# Nanobody substitutions against a Bacillaceae XRE family regulator

The nanobody covers a mostly helical surface of an XRE family transcriptional regulator from Bacillaceae. The patch comprises one helix, the loop after it and parts of two further helices, and mixes nonpolar and charged side chains. All structures and binding changes here are computed predictions, not laboratory measurements.

Target: MANYIESKLYNVVIGIKIRKLRTERKWTQEELAFRAGMDVTYISDLENGKRNPTNITMKAVAEALEIEYNEIYPTPEEIKEYN

Starting nanobody: QVQLVESGGGLVQAGDSLTLSCAASGRTSSILPLGWFRQHPGKEREFVASIFVIGGSIYYADSVKGRFTISRDDVKNMVYLQMNSLKPEDTAVYYCAAVATVVRGGVKYLEIYWGQGTQVTVSS

The predicted pose of the binder on its target:
Amino acid sequence: MANYIESKLYNVVIGIKIRKLRTERKWTQEELAFRAGMDVTYISDLENGKRNPTNITMKAVAEALEIEYNEIYPTPEEIKEYN
Amino acid sequence: QVQLVESGGGLVQAGDSLTLSCAASGRTSSILPLGWFRQHPGKEREFVASIFVIGGSIYYADSVKGRFTISRDDVKNMVYLQMNSLKPEDTAVYYCAAVATVVRGGVKYLEIYWGQGTQVTVSS
């Protein structure tokens, strides 16, 4: 039960981080989705914390954003900041 | 690798229609979406429309919904942008784009490919 709640927060922080990285580039969700080869509704759900993404999904998003794979995942400090 | 060549740009008046074409060649079987972007003078490139090869999902920027139509011809490896009710604010260089899978060293990557662009100018 506690791990489920922590997983939900983790997915929300991932979504916030992706949205921040996308908006820094001045991209719409449609542009990120295009670059990641993904459905726009999937990107929207991901940014809103409504999905538990796979490692394959996160790799594609990182490549589209031109960042290292592990930079998408929040640190414990980042999780505390958004709590 | 994928090569993209746009055509169909030009000078038109507000209210006119114009069709852009994009011919895709090379490793076209690895393409996931095809799409159109545009770049207004002094601005960054922005998304216009996309069509996904698998499933055929189509997406538009809000600024062009109802006026622009994207379509694809699988046999000819062509993608089209039909632009109706053109406005001066549609003036831009239009780029065809594709995202495709590439395997390097046994690892799968995504690469984006751009055409050279075609100028569309809409006078009032």

Numbering is sequential along each chain, not by an antibody scheme. Each trial modifies the current lead, initially the starting nanobody.

## 1. Position 50

Methionine in place of the binder's Ser50 is expected to hurt binding severely. This CDR2 serine rests against target Phe34. Methionine is longer and lacks a hydroxyl, but the variant has no reliable pose to show why it fares poorly, and it is dropped.

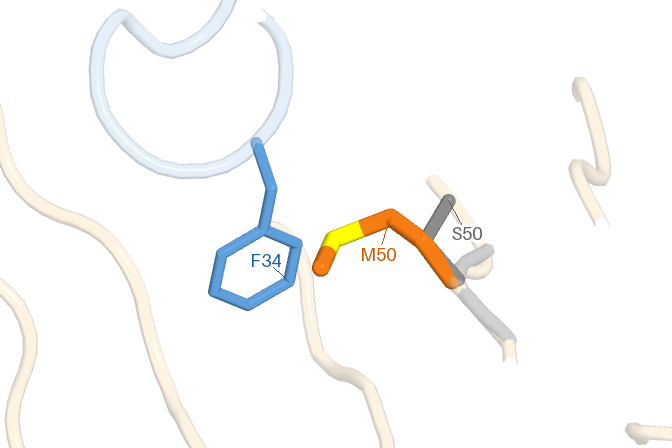
Methionine in place of Ser50, overlaid on the earlier pose near target Phe34, with the old side chain gray, the new one orange and the target blue. Only one of the repeated predictions is pictured each time, with dashes for its possible hydrogen bonds; the description keeps to bonds found in a majority of the models.

## 2. Position 109

Arginine in place of Tyr109, in the binder's CDR3, is expected to make little difference. Tyrosine only grazes target Lys59 and Glu63, and arginine only grazes Glu63, forming no salt bridge despite the opposite charges. The lead keeps tyrosine.

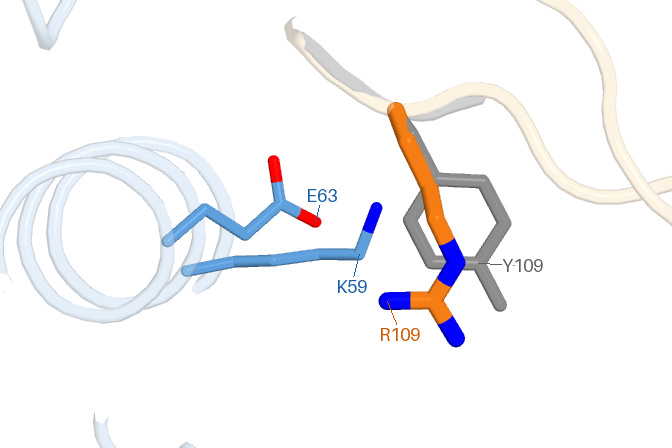
Arginine in place of Tyr109, beside target Lys59 and Glu63.

## 3. Positions 52 and 99

Threonine in place of the binder's Phe52, with proline in place of Val99, is expected to hurt badly. Phe52 in CDR2 covers target Gly37 and Met38, while Val99 in CDR3 meets target Phe34 and Arg35. Losing the ring or constraining the backbone could each explain why no dependable complex emerges. Neither substitution is kept.

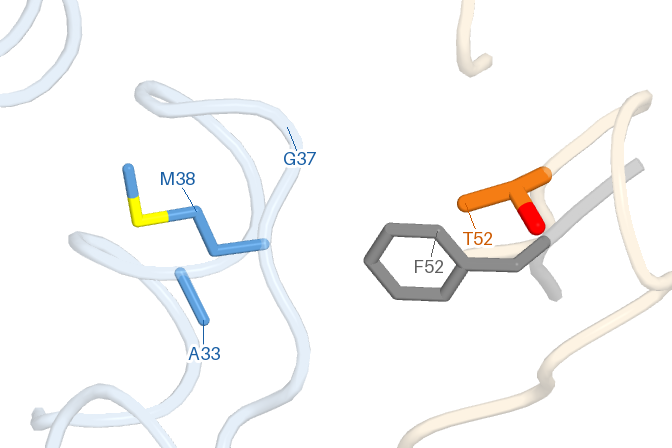
Threonine in place of Phe52, near target Ala33, Gly37 and Met38.

## 4. Position 108

Serine in place of the binder's Lys108 is expected to help, and this design becomes the lead. Both residues hydrogen-bond to target Lys59 through the CDR3 backbone, so the contacts do not explain the gain. Removing a positive charge near that lysine may contribute.

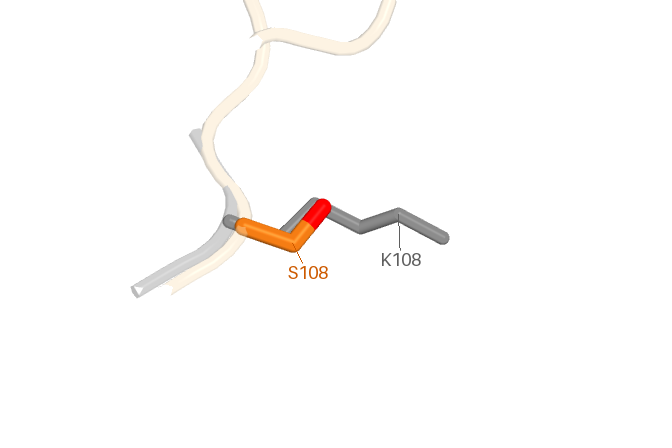
Serine in place of Lys108, with no target residue close enough to draw.

## 5. Position 110

With alanine in place of Leu110 in CDR3, binding is expected to suffer. Alanine retains a backbone hydrogen bond to target Glu63 and lies against it, but loses leucine's packing on target Ala36 and Ala60. Other contacts shift, and binder Tyr59 loses its hydrogen bond to target Asp39. A methyl group seems too short here, and leucine stays.

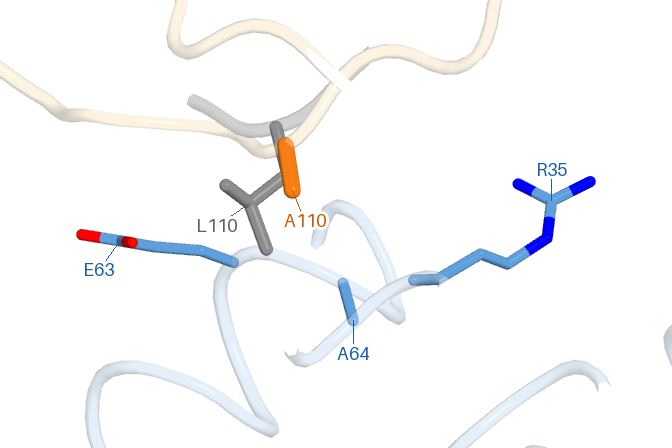
Alanine in place of Leu110, with the old binder overlaid on the new pose near target Arg35, Glu63 and Ala64.

## 6. Position 59

Isoleucine in place of the binder's Tyr59 is expected to hurt greatly and is discarded. This CDR2 tyrosine lies against target Glu30 and Val40 and hydrogen-bonds to Asp39. Isoleucine offers neither ring nor hydroxyl, which may be why its placement becomes uncertain.

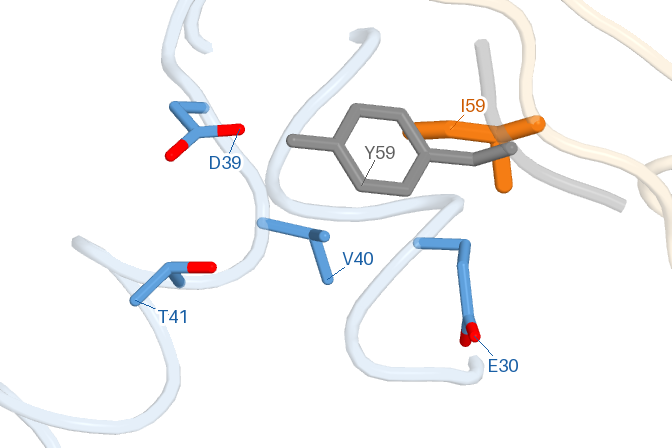
Isoleucine in place of Tyr59, near target Glu30, Asp39, Val40 and Thr41.

## 7. Positions 33 and 52

Threonine in place of the binder's Pro33 and tyrosine in place of Phe52 are together expected to hurt. In CDR1, threonine keeps proline's contact with target Phe34 but loses Gly37. Tyrosine still meets target Met38 and adds hydrogen bonds to the Ala33 and Met38 backbone, yet it too leaves Gly37. The new bonds may not offset that lost packing, and the pair is set aside.

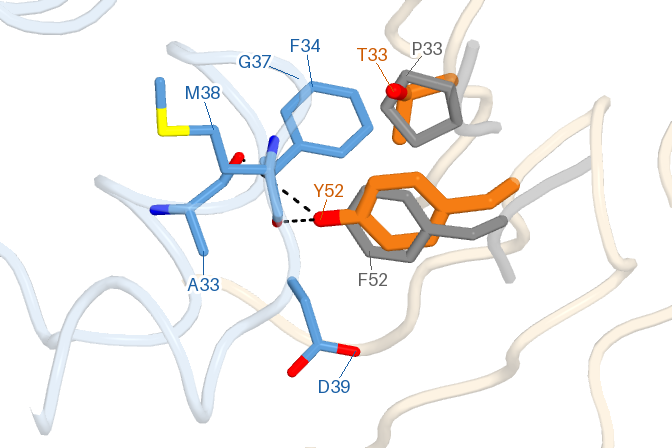
Threonine in place of Pro33 and tyrosine in place of Phe52, around target Ala33, Phe34, Gly37 and Met38.

## 8. Positions 50 and 110

Tyrosine in place of the binder's Ser50, with histidine in place of Leu110, is expected to hurt severely. Rings replace the serine on target Phe34 and the leucine on target Ala36 and Ala60. No credible pose results, so this trial cannot separate their effects. The lead is unchanged.

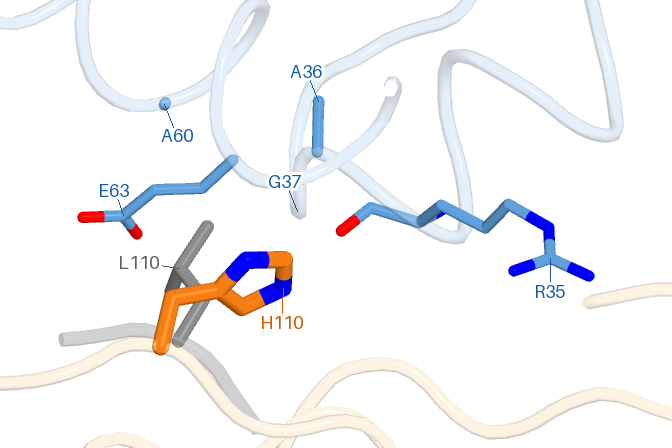
Histidine in place of Leu110, overlaid on the earlier pose near target Ala36, Ala60 and Glu63.

## 9. Position 50

On its own, tyrosine in place of the binder's Ser50 is expected to hurt badly and is not kept. It again leaves the complex ill-defined, so it suffices to account for trial 8. With its present neighbors, the ring may be unable to settle beside target Phe34.

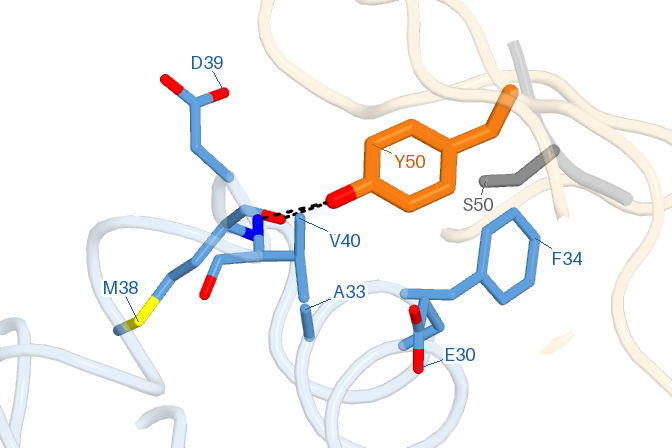
Tyrosine in place of Ser50, near target Glu30, Ala33, Phe34, Met38 and Val40.

## 10. Positions 52, 57 and 108

Tryptophan in place of the binder's Phe52, glutamine in place of Ser57 and glycine in place of Ser108 are expected to hurt greatly. They enlarge the ring over target Gly37 and Met38, lengthen a CDR2 residue that skims Asp39, and loosen the backbone bonded to target Lys59. Without a trustworthy pose the cause is unclear, and all are dropped.

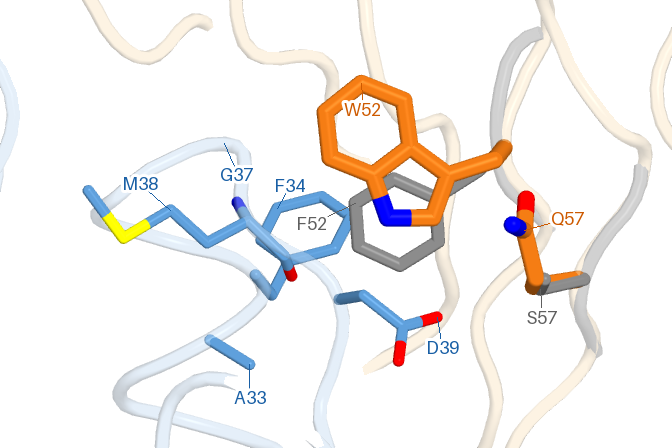
Tryptophan in place of Phe52 and glutamine in place of Ser57, overlaid on the earlier pose near target Gly37, Met38 and Asp39.

## 11. Positions 109 and 110

Asparagine in place of the binder's Tyr109, with histidine in place of Leu110, is expected to help, giving a new lead. Where tyrosine made glancing contact, asparagine hydrogen-bonds to target Lys59 and rests on Glu63. Histidine keeps leucine's contact with target Ala60 and bonds to the Ala36 backbone, although the backbone bond to Glu63 drops out here. Well-placed polar groups probably suit this edge, but neither substitution can take sole credit.

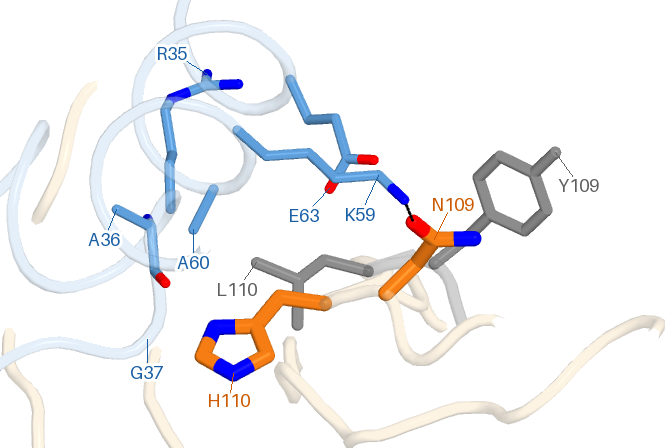
Asparagine in place of Tyr109 and histidine in place of Leu110, beside target Ala36, Lys59, Ala60 and Glu63.

## 12. Positions 33, 50 and 52

Threonine in place of the binder's Pro33, with tyrosine in place of both Ser50 and Phe52, is expected to help, and all three join the lead. Thr33 keeps proline's contacts with target Phe34 and Gly37 and adds a hydrogen bond to the Phe34 backbone. Serine met only Phe34, whereas Tyr50 spans target Glu30, Ala33, Phe34 and Val40 and bonds to the backbone of Met38 and Val40. Tyr52 extends from target Met38 to Asp39.

These substitutions fared poorly when split between trials 7 and 9, suggesting that they accommodate one another. The intervening CDR3 changes may also matter.

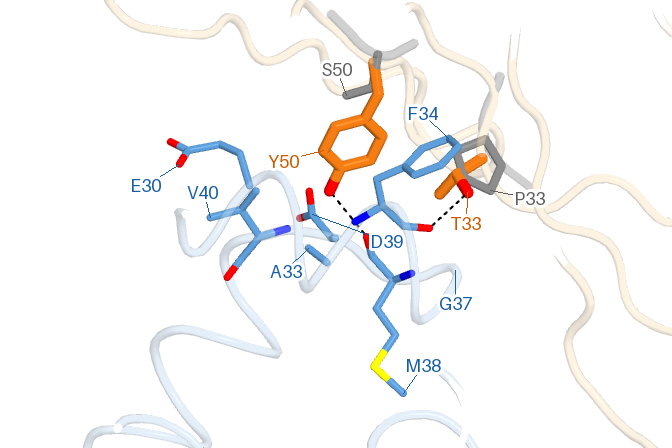
Tyrosine in place of Ser50 and threonine in place of Pro33, around target Glu30, Phe34, Gly37, Met38 and Val40.

## 13. Positions 59 and 99

With glutamine in place of the binder's Tyr59 and tyrosine in place of Val99, binding is expected to suffer badly. Glutamine removes the ring lying on target Glu30, Asp39 and Val40, while tyrosine may crowd valine's site against Phe34, Arg35 and Gly37. Either could underlie the unreliable pose, and neither is retained.

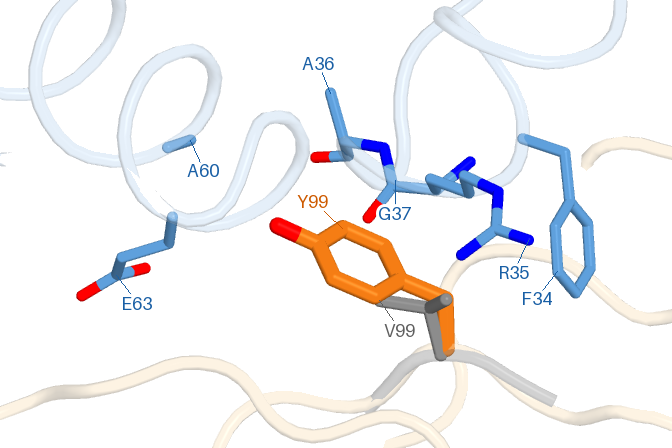
Tyrosine in place of Val99, overlaid on the earlier pose near target Phe34, Arg35 and Gly37.

## 14. Positions 52, 57 and 97

Tryptophan in place of the binder's Tyr52, aspartate in place of Ser57 and proline in place of Ala97 are expected to leave binding about level. Tryptophan preserves the contacts with target Met38 and Asp39, and proline in CDR3 preserves that with Phe34. Aspartate brings a like charge near Asp39, so opposing effects could be hidden. The current lead stands.

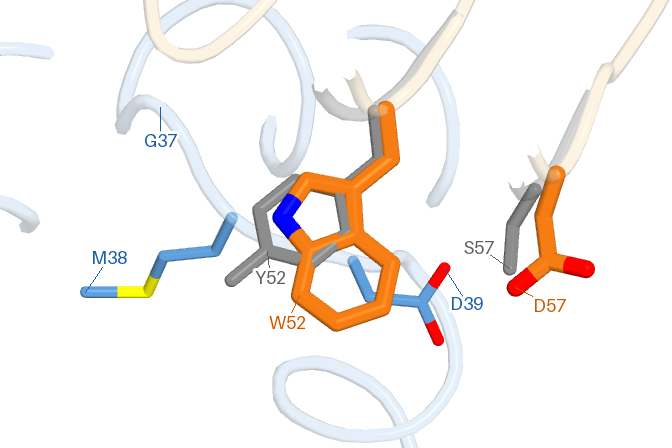
Tryptophan in place of Tyr52 and aspartate in place of Ser57, near target Gly37, Met38 and Asp39.

## 15. Positions 58 and 112

Threonine in place of the binder's Ile58 and leucine in place of Ile112 are expected to help, and both are carried forward. Position 58 in CDR2 has no persistent target contact before or after. In CDR3, isoleucine meets target Arg35, whereas leucine meets Phe34. That nonpolar pairing is a plausible source of the gain, though it is not tested alone.

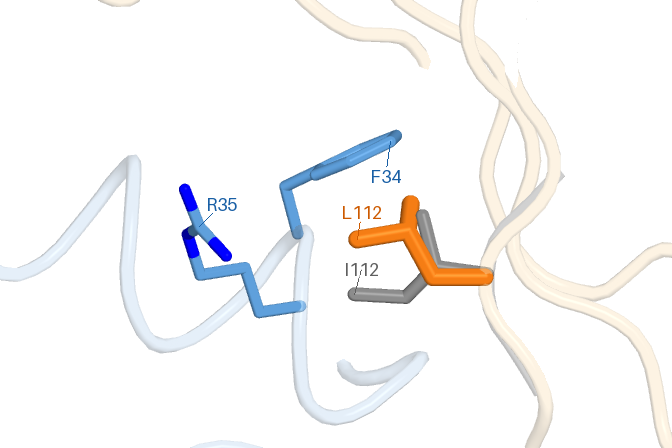
Leucine in place of Ile112, beside target Phe34 and Arg35.

## 16. Positions 35 and 112

Phenylalanine in place of the binder's Gly35, with isoleucine in place of Leu112, is expected to hurt severely and is rejected. Gly35 in CDR1 just brushes target Phe34, which Leu112 also contacts. The variant has no dependable pose. Because earlier leads tolerate Ile112, crowding by the new ring is the likelier cause.

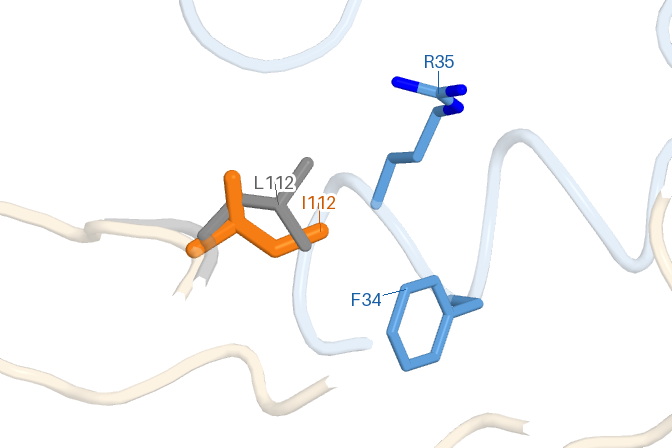
Isoleucine in place of Leu112, overlaid on the earlier pose near target Phe34 and Arg35.

## What the predictions favor

The best design comes from trial 15. It has a confidently modelled interface and is predicted to bind far better than the start.

Final nanobody: QVQLVESGGGLVQAGDSLTLSCAASGRTSSILTLGWFRQHPGKEREFVAYIYVIGGSTYYADSVKGRFTISRDDVKNMVYLQMNSLKPEDTAVYYCAAVATVVRGGVSNHELYWGQGTQVTVSS

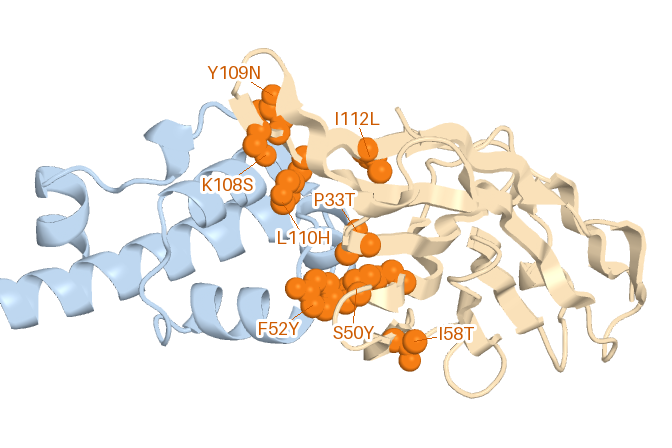
The final complex, with the target pale blue, the binder pale orange and side chains that differ from the start as orange spheres.

The predictions favor enclosing target Phe34, using the binder's Thr33, Tyr50, Ala97, Val99, Leu112 and framework Phe37. Framework Phe47 covers target Glu30 and Glu31. Along target Met38 to Val40, they favor aromatic side chains at binder positions 52 and 59, with Tyr59 bonding to Asp39. Tyr50 reaches the backbone there, but is favored only in a design that also carries Thr33 and Tyr52.

Toward target Ala36, Lys59, Ala60 and Glu63, the preferred binder residues are serine at 108, a compact hydrogen-bonding asparagine at 109, and a side chain long enough to reach Ala60 at 110, such as histidine.

The predictions argue against replacing the binder's Tyr59, trimming position 110 to alanine or enlarging position 50 alone. Bulk at 35 and proline or tyrosine at 99 also look risky, although these appear only alongside other substitutions.